This site on a DUF2190 family protein from Sinirhodobacter populi is mostly loops, rich in small and polar residues, with few large greasy side chains to bury. Polar groups are already well served by water, so an antibody must offer them equally good partners in just the right places. All structures and binding effects described here come from computed models of the complex, not from measurement.

Target: MKNYLYSGDSLYLPVDFDAKAGDVVVAGKLVGVASADATAGDRVVLVTRGVFWINKTANDVFAIGDAVYWNATTKRATATATGNALIGVATEPAVASASVIQVKVG

Starting antibody Fv: VH: QVQLVQSGAEVKKPGASVKVSCKASGYTFTDYLIHWVRQAPGQGLEWMGWINAYNGETNYTQMFQGRVTMTRDTSISTAYMEVSRLRSDDTAVYYCARPGPGKGSGASFAVWGKGTTVTVSS VL: QSALTQPPSASGSPGQSVTISCTGTSSDVGNIAAVSWYQQHPGKAPKLMIYEDSKRPSGVPDRFSGSKSGNTASLTVSGLQAEDEADYYCSSLASDDYYVFGGGTKLTVL

Folding the sequences together gives this model.
Amino acid sequence: MKNYLYSGDSLYLPVDFDAKAGDVVVAGKLVGVASADATAGDRVVLVTRGVFWINKTANDVFAIGDAVYWNATTKRATATATGNALIGVATEPAVASASVIQVKVG
Amino acid sequence: QVQLVQSGAEVKKPGASVKVSCKASGYTFTDYLIHWVRQAPGQGLEWMGWINAYNGETNYTQMFQGRVTMTRDTSISTAYMEVSRLRSDDTAVYYCARPGPGKGSGASFAVWGKGTTVTVSS
Amino acid sequence: QSALTQPPSASGSPGQSVTISCTGTSSDVGNIAAVSWYQQHPGKAPKLMIYEDSKRPSGVPDRFSGSKSGNTASLTVSGLQAEDEADYYCSSLASDDYYVFGGGTKLTVL
């Protein structure tokens, strides 16, 4: 293949906020998890494929396979689609009181 | 059968405190949050806040910050809501409520207690 | 913190349809989200009629329907019956994970 560059499972991209390792980063349609801390304007390796524990919005309930959205203001996964980017699907159930959800990204 | 059973009516004087209980049955208490909603006579519904039954975390609306304390006792599946420094305008029916069991946003209150009437009179 | 605005009253004749609106402001909260509707008869606890904008709990007649367009949610009661006379409240999630109720609409069946 003459047009192959690399797998794309990790991308080296700038972030527009101060990111911590494990933060979800959304850039348009791209979704990844920061592999390290980075300050706004710096590049960080984003992992674009994997299953991650992500902090969950209180009261939200997920079943396996449910769409998971990202609230960038609260930095929490949410079941609410309005105003929130799709980041993946739930791989485990999460009850209303659960603090985290397992999300398949990519 | 999922139920929220609330404590009985209370009559209090201004300046006192009231503590309302909400005993849950028919489900795993620690899987949910308990919400508290009040309704003054002839008025609409007013959300007060919630408590996470698992870890005890609370979230109160700004109007009640500093006057409301929500607690729970997981050994008896009971949530509590206490209002301190009562005023006559705290006269209301106080409801506990729980989200429905379905997946999705938990912004719906599918299960309600019958309400606890608190009367604050001089 | 924005209130949800509902008309204070609505009315219809038996068999007709009535729509109750619920509008949030965008200045404090952003878009209304996860809208629910509650029916309350005098002296009773509220009953959930619609959740997640348009979903109906088991046991709620299909003549109750919910919708949302922009920052306005609507509850439509079709085939109006005498027992539908009650107060109706909308609720929404606020932008900082607070919940808010509308002021309520008294539905009268003429």
């Amino acid at each position: 293949m003459k047009n192959y560059l690399y797998s794309g499972d990790s991308l080296y991209l700038p972030v527009d906020f101060d990111a911590k390792a494990g933060d979800v980063v959304v850039a348009g349609k791209l979704v990844g998890v920061a592999s390290a801390d980075a300050t706004a304007g710096d590049r960080v390796v984003l992992v674009t494929r994997g299953v991650f524990w992500i902090n969950k919005t209180a009261n939200d309930v997920f079943a396996i396979g449910d769409a998971v959205y990202w609230n960038a203001t609260t930095k929490r996964a949410t079941a609410t689609a309005t105003g929130n980017a799709l980041i993946g699907v739930a791989t485990e159930p999460a009850v209303a009181s659960a603090s985290v959800i397992q999300v398949k990204v990519g | 059968q999922v139920q929220l059973v609330q404590s009985g009516a209370e009559v209090k004087k201004p300046g006192a405190s009231v503590k309302v209980s909400c005993k849950a049955s028919g489900y795993t208490f620690t899987d949910y949050l308990i919400h508290w909603v009040r309704q003054a006579p002839g008025q609409g519904l007013e959300w007060m806040g919630w408590i996470n039954a698992y870890n005890g975390e609370t979230n109160y609306t700004q109007m009640f910050q500093g006057r409301v304390t929500m607690t729970r006792d997981t050994s008896i599946s009971t949530a509590y809501m206490e209002v301190s420094r009562l005023r006559s305008d705290d006269t209301a029916v106080y409801y506990c409520a729980r989200p429905g069991p379905g997946k999705g946003s938990g912004a719906s209150f599918a299960v309600w207690g019958k309400g606890t009437t608190v009367t604050v009179s001089s | 913190q924005s209130a949800l605005t509902q008309p204070p009253s609505a009315s219809g004749s038996p068999g007709q349809s009535v729509t109750i609106s619920c509008t949030g402001t965008s200045s404090d909260v952003g878009n209304i989200a996860a809208v629910s509707w509650y029916q309350q008869h005098p002296g009773k606890a509220p009953k959930l009629m619609i959740y997640e904008d348009s979903k109906r709990p088991s046991g709620v007649p299909d003549r109750f329907s919910g919708s949302k367009s922009g920052n306005t949610a609507s509850l439509t009661v079709s085939g109006l019956q005498a027992e539908d006379e009650a107060d109706y409240y909308c609720s929404s999630l606020a932008s900082d994970d607070y919940y808010v109720f509308g002021g309520g609409t008294k539905l009268t069946v003429l």

H: marks the heavy chain and L: the light chain, each numbered sequentially. Residues without a prefix belong to the target. Each variant is made from, and compared with, the working design, which is the best so far.

## Valine in CDR-H3

What does the swap H:G102->V do?

Result: It is predicted to be harmless, with no real gain, and is not kept. Glycine and valine both only graze V61, so the added carbon finds little to rest against.

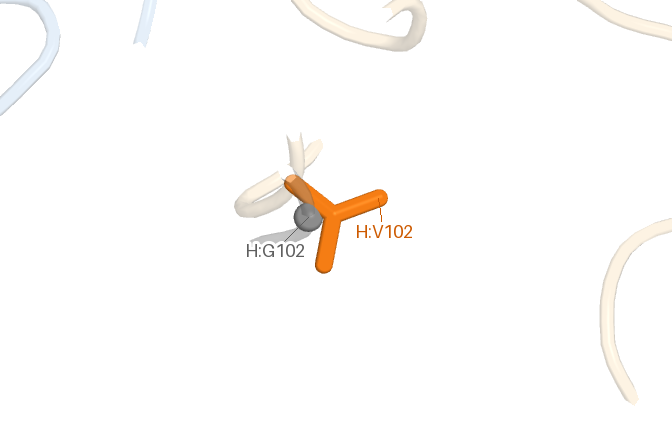
H:G102->V has no target residue near enough to draw; close-ups show old side chains in gray, new ones in orange and target residues in blue. In every panel, a dashed line is a polar contact in that particular model; the description keeps to bonds found in a majority of the models.

## Valine with a CDR-L3 leucine

What if H:G102->V is combined with L:Y99->L?

Result: The pair is predicted to be severely harmful and is dropped. No reliable bound arrangement emerges. Since the valine alone was tolerated, suspicion falls on the leucine, which cannot replace the hydrogen bond from L:Y99 to N59.

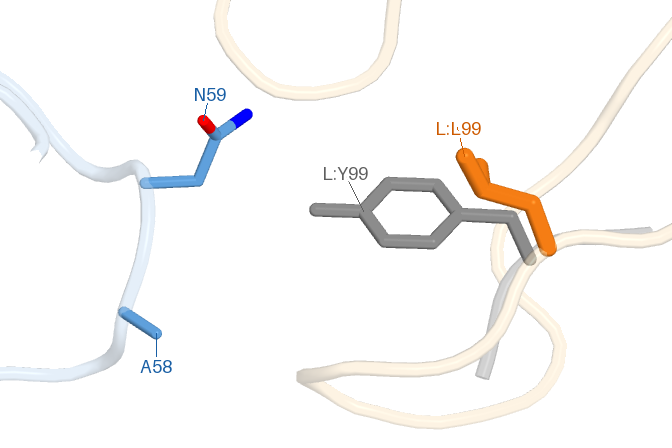
L:Y99->L is shown with target A58 and N59.

## Serine in CDR-H2

Can one small polar residue replace another in H:N52->S?

Result: The swap is predicted to be very harmful, leaving the pose uncertain, and is discarded. H:N52 lies against S97 and hydrogen-bonds to its backbone. Serine may be too short to do the same.

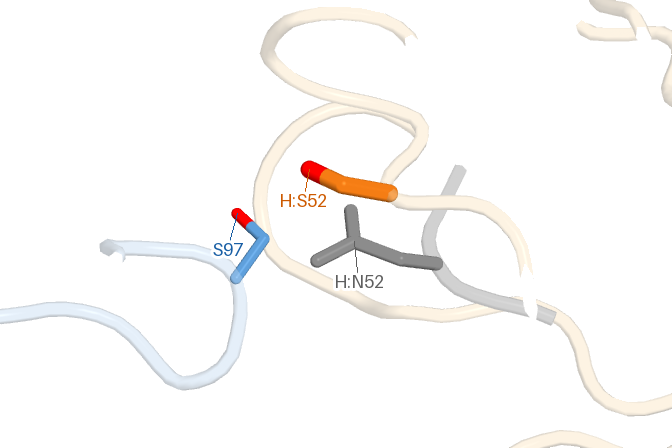
H:N52->S is shown with target S97.

## Two heavy-chain loops

How do H:Y54->K in CDR-H2 and H:K103->H in CDR-H3 fare together?

Result: They are predicted to be helpful, and both enter the working design. H:K103 formed a salt bridge with D66. Histidine hydrogen-bonds to that acid and also packs against V61, F62 and A63, so the ring's broader contact may outweigh the lost charge pair. H:54 only brushes S97 either way, but neither swap is tested alone.

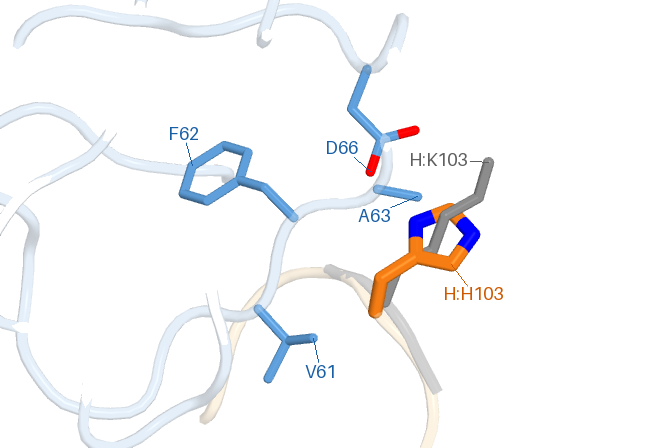
H:K103->H is shown with target V61, F62, A63 and D66.

## Glycines in CDR-H3

What follows from H:G100->T with H:A107->G?

Result: The combination is predicted to be harmless but no better, and is left behind. Neither position holds a steady contact with the target, before or after.

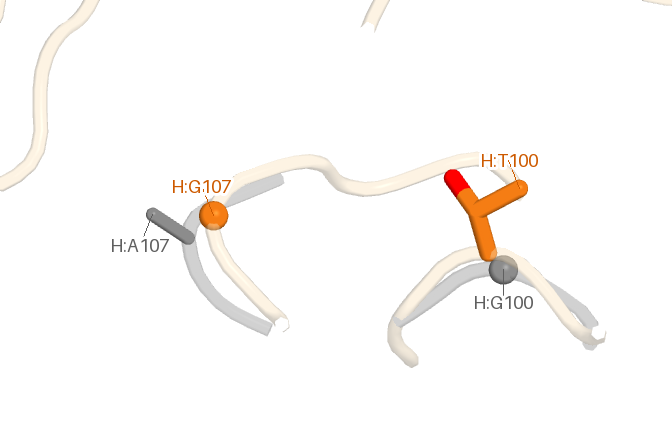
H:G100->T and H:A107->G are shown, with no target residue near enough to draw.

## Serine in CDR-H1

What does H:H35->S do?

Result: Predicted to be highly harmful, it is rejected. H:H35 packs against N59 and hydrogen-bonds to it, whereas the shorter serine makes no lasting target contact. H:H103 also shifts toward A79, giving up V61, A63 and its bond to D66.

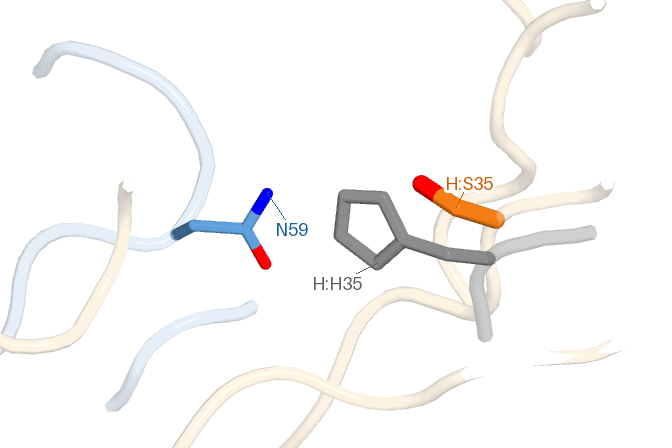
H:H35->S is shown with target N59.

## Serine in CDR-H3

How does the interface respond to H:G104->S?

Result: The swap is predicted to be harmful and is not kept. Glycine makes a backbone-to-backbone hydrogen bond with V61, while serine merely skims D60 and A79. Neighbouring H:H103 loses F62, A63 and its bond to D66. The loop may need a shape that glycine adopts more easily.

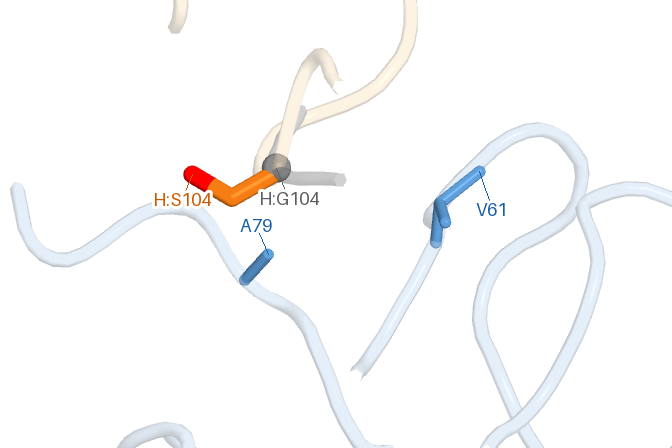
H:G104->S is shown with target V61 and A79.

## Neighbours in CDR-H1

What happens with H:Y32->L and H:L33->R?

Result: This variant is predicted to be strongly harmful, yields no trustworthy pose and is dropped. H:Y32 only grazed A96 and S97, but H:L33 fitted against A58, N59 and S97. A long, charged arginine could crowd that spot, though the two swaps cannot be separated.

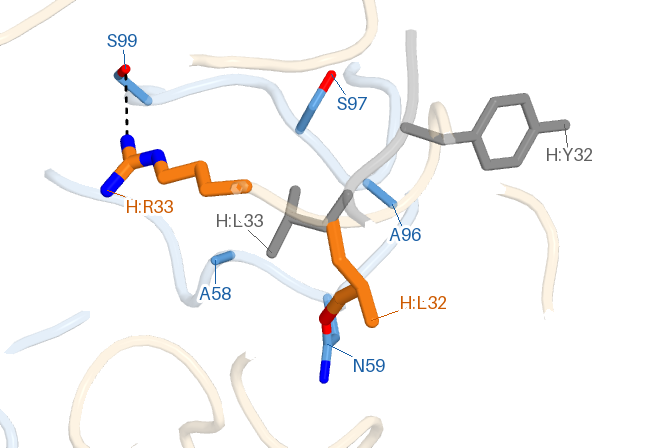
H:Y32->L and H:L33->R are shown with target A58, N59, A96, S97 and S99.

## Glutamine in CDR-H1

Can an amide stand in for the ring in H:H35->Q?

Result: Glutamine is predicted to be harmful, though less so than serine, and histidine stays. The amide scarcely reaches N59 and the hydrogen bond disappears; H:H103 again shifts toward A79. Both substitutions suggest that polarity is not enough without the ring's reach and orientation.

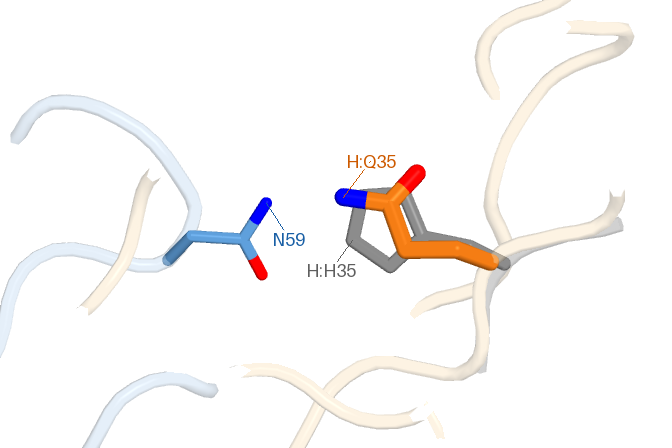
H:H35->Q is shown with target N59.

## A pair of asparagines

What do H:L33->N and H:K54->N bring?

Result: Together they are predicted to be harmful, and neither is kept. H:N33 gains a hydrogen bond to N59 but abandons leucine's packing on A58 and S97, possibly a poor trade. H:54 still only brushes S97, and H:H103 moves toward A67 and A79. The cost cannot be assigned to one swap.

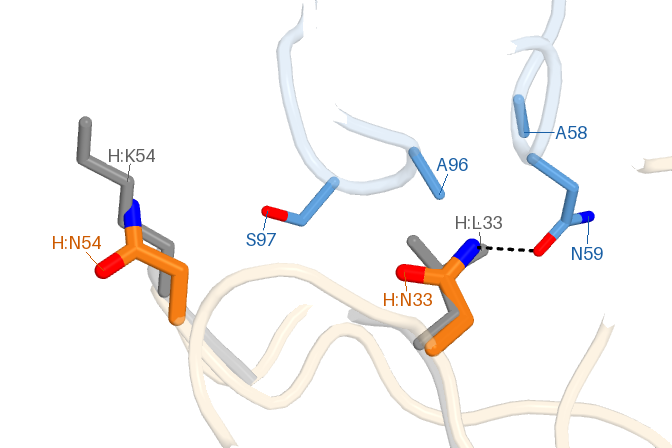
H:L33->N and H:K54->N are shown with target A58, N59, A96 and S97.

## Proline and arginine

How does H:N52->P fare alongside L:Y99->R?

Result: The pair is predicted to be severely harmful and is discarded, with no dependable pose found. Proline cannot donate the hydrogen bond that H:N52 makes to the S97 backbone. Arginine puts a charge where L:Y99 now lightly touches A58 and N59. Either could be responsible.

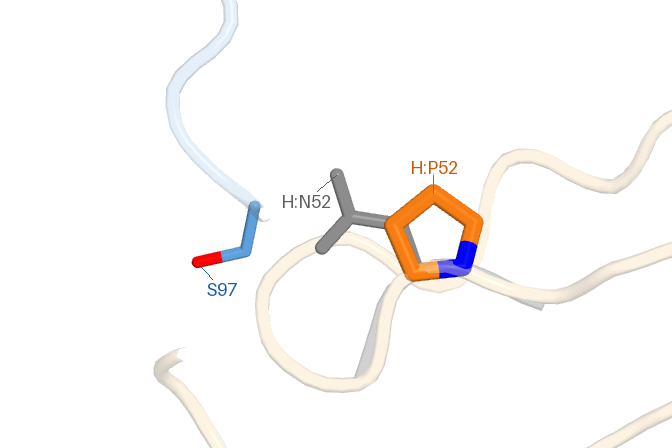
H:N52->P is overlaid on the working design's pose, with target S97.

## Two light-chain loops

What comes of L:I32->N in CDR-L1 with L:Y99->N in CDR-L3?

Result: The variant is predicted to be harmful and is set aside. Isoleucine only grazed T82, whereas L:N32 packs on T82 and G83 and hydrogen-bonds with G83 and N84. L:N31 also gains contacts with N71 and T73. However, L:N99 loses touch with A58 and N59. Removing the tyrosine may outweigh those gains, though burying new polar groups has its own cost.

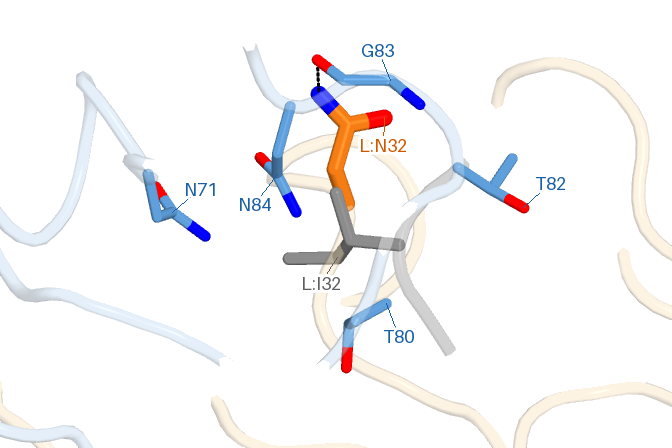
L:I32->N is shown with target N71, T80, T82, G83 and N84.

## The base of CDR-H3

What does H:P99->T do?

Result: Threonine is predicted to be helpful and is carried forward. Proline simply rested against N59, while threonine hydrogen-bonds to it, plausibly satisfying an enclosed amide with a side chain of similar size. H:H103 loses V61, A63 and its bond to D66 here too, so those losses alone need not spoil a design.

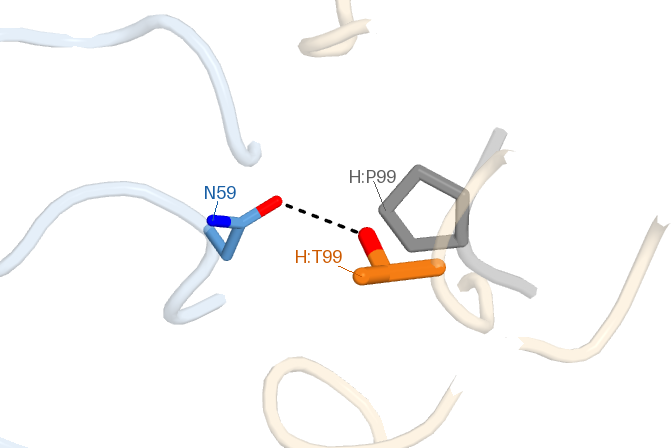
H:P99->T is shown with target N59.

## Two smaller side chains

What is the effect of H:D31->S in CDR-H1 with H:W50->A in CDR-H2?

Result: This pairing is predicted to be very harmful and is rejected. H:S31 preserves aspartate's packing on V95 and its backbone hydrogen bonds with A96 and S97. Alanine, though, loses the tryptophan's contact with A58, making it the likelier cause, although it is not tested alone. Added CDR-H3 contacts with D60 and V61 do not compensate.

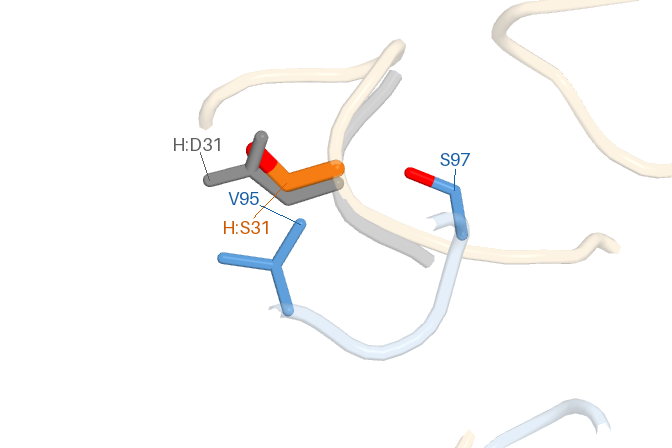
H:D31->S is shown with target V95 and S97.

## Both third loops

How do H:G102->Q and L:Y98->A fare?

Result: The two are predicted to be helpful, and the working design takes both. H:102 still only grazes V61, and L:98 has no steady target contact in either form. The contacts do not explain this gain.

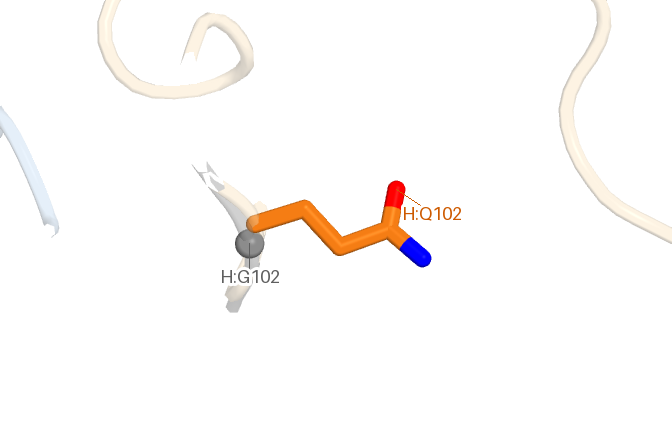
H:G102->Q is shown, with no target residue near enough to draw.

## An acid in CDR-L3

Does length matter in L:D97->E?

Result: The longer acid is predicted to be harmless, without clear benefit, so aspartate stays. Both hydrogen-bond to T57 and N71 and pack on T57. Glutamate also reaches T74, to little effect.

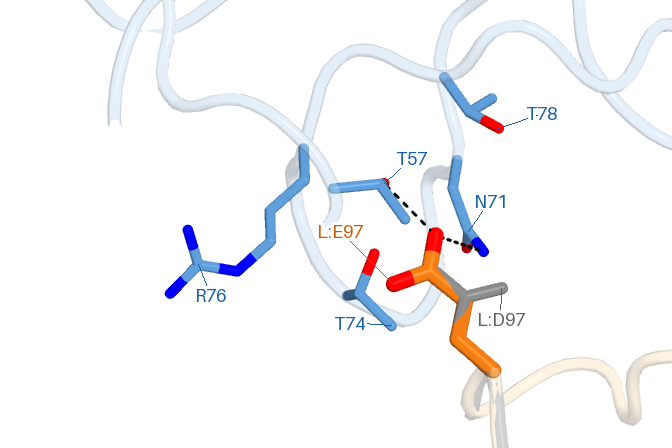
L:D97->E is shown with target T57, N71, T74, R76 and T78.

## What this target wants

The best design carries H:Y54->K, H:P99->T, H:G102->Q, H:K103->H and L:Y98->A. It is predicted to bind far better than the start, with a confidently modelled interface.

Final Fv: VH: QVQLVQSGAEVKKPGASVKVSCKASGYTFTDYLIHWVRQAPGQGLEWMGWINAKNGETNYTQMFQGRVTMTRDTSISTAYMEVSRLRSDDTAVYYCARTGPQHGSGASFAVWGKGTTVTVSS VL: QSALTQPPSASGSPGQSVTISCTGTSSDVGNIAAVSWYQQHPGKAPKLMIYEDSKRPSGVPDRFSGSKSGNTASLTVSGLQAEDEADYYCSSLASDDAYVFGGGTKLTVL

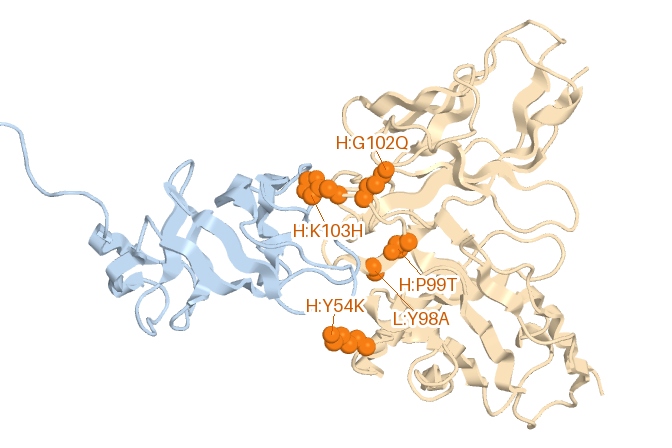
The final complex shows the target in pale blue, the binder in pale orange and the changed side chains as orange spheres.

The predictions favor surrounding N59 with well-placed, neutral hydrogen-bond partners: histidine at H:35, threonine at H:99 and tyrosine at L:99. Beside them, they favor hydrophobic packing, with H:L33 against N59 and S97 and H:W50 against A58, although the evidence for those two comes from paired swaps.

The V95 to S97 loop is held by the backbone of H:T30 and H:D31 and by asparagine at H:52. In CDR-H3, the models favor glycine at H:104 and retain histidine at H:103, which ends up against F62, D66 and A79 and bonded to the A67 backbone. On the light chain, either acid at L:97 serves T57 and N71, while framework L:K68 hydrogen-bonds to T82.

The predictions argue against shortening H:35 or H:52, replacing L:Y99, or trading the packing at H:33 and H:50 for polar or tiny side chains. H:100, H:102 and H:107 appear more tolerant. Extra hydrogen bonds do not guarantee a better predicted design when existing contacts around A58, N59 and S97 are lost.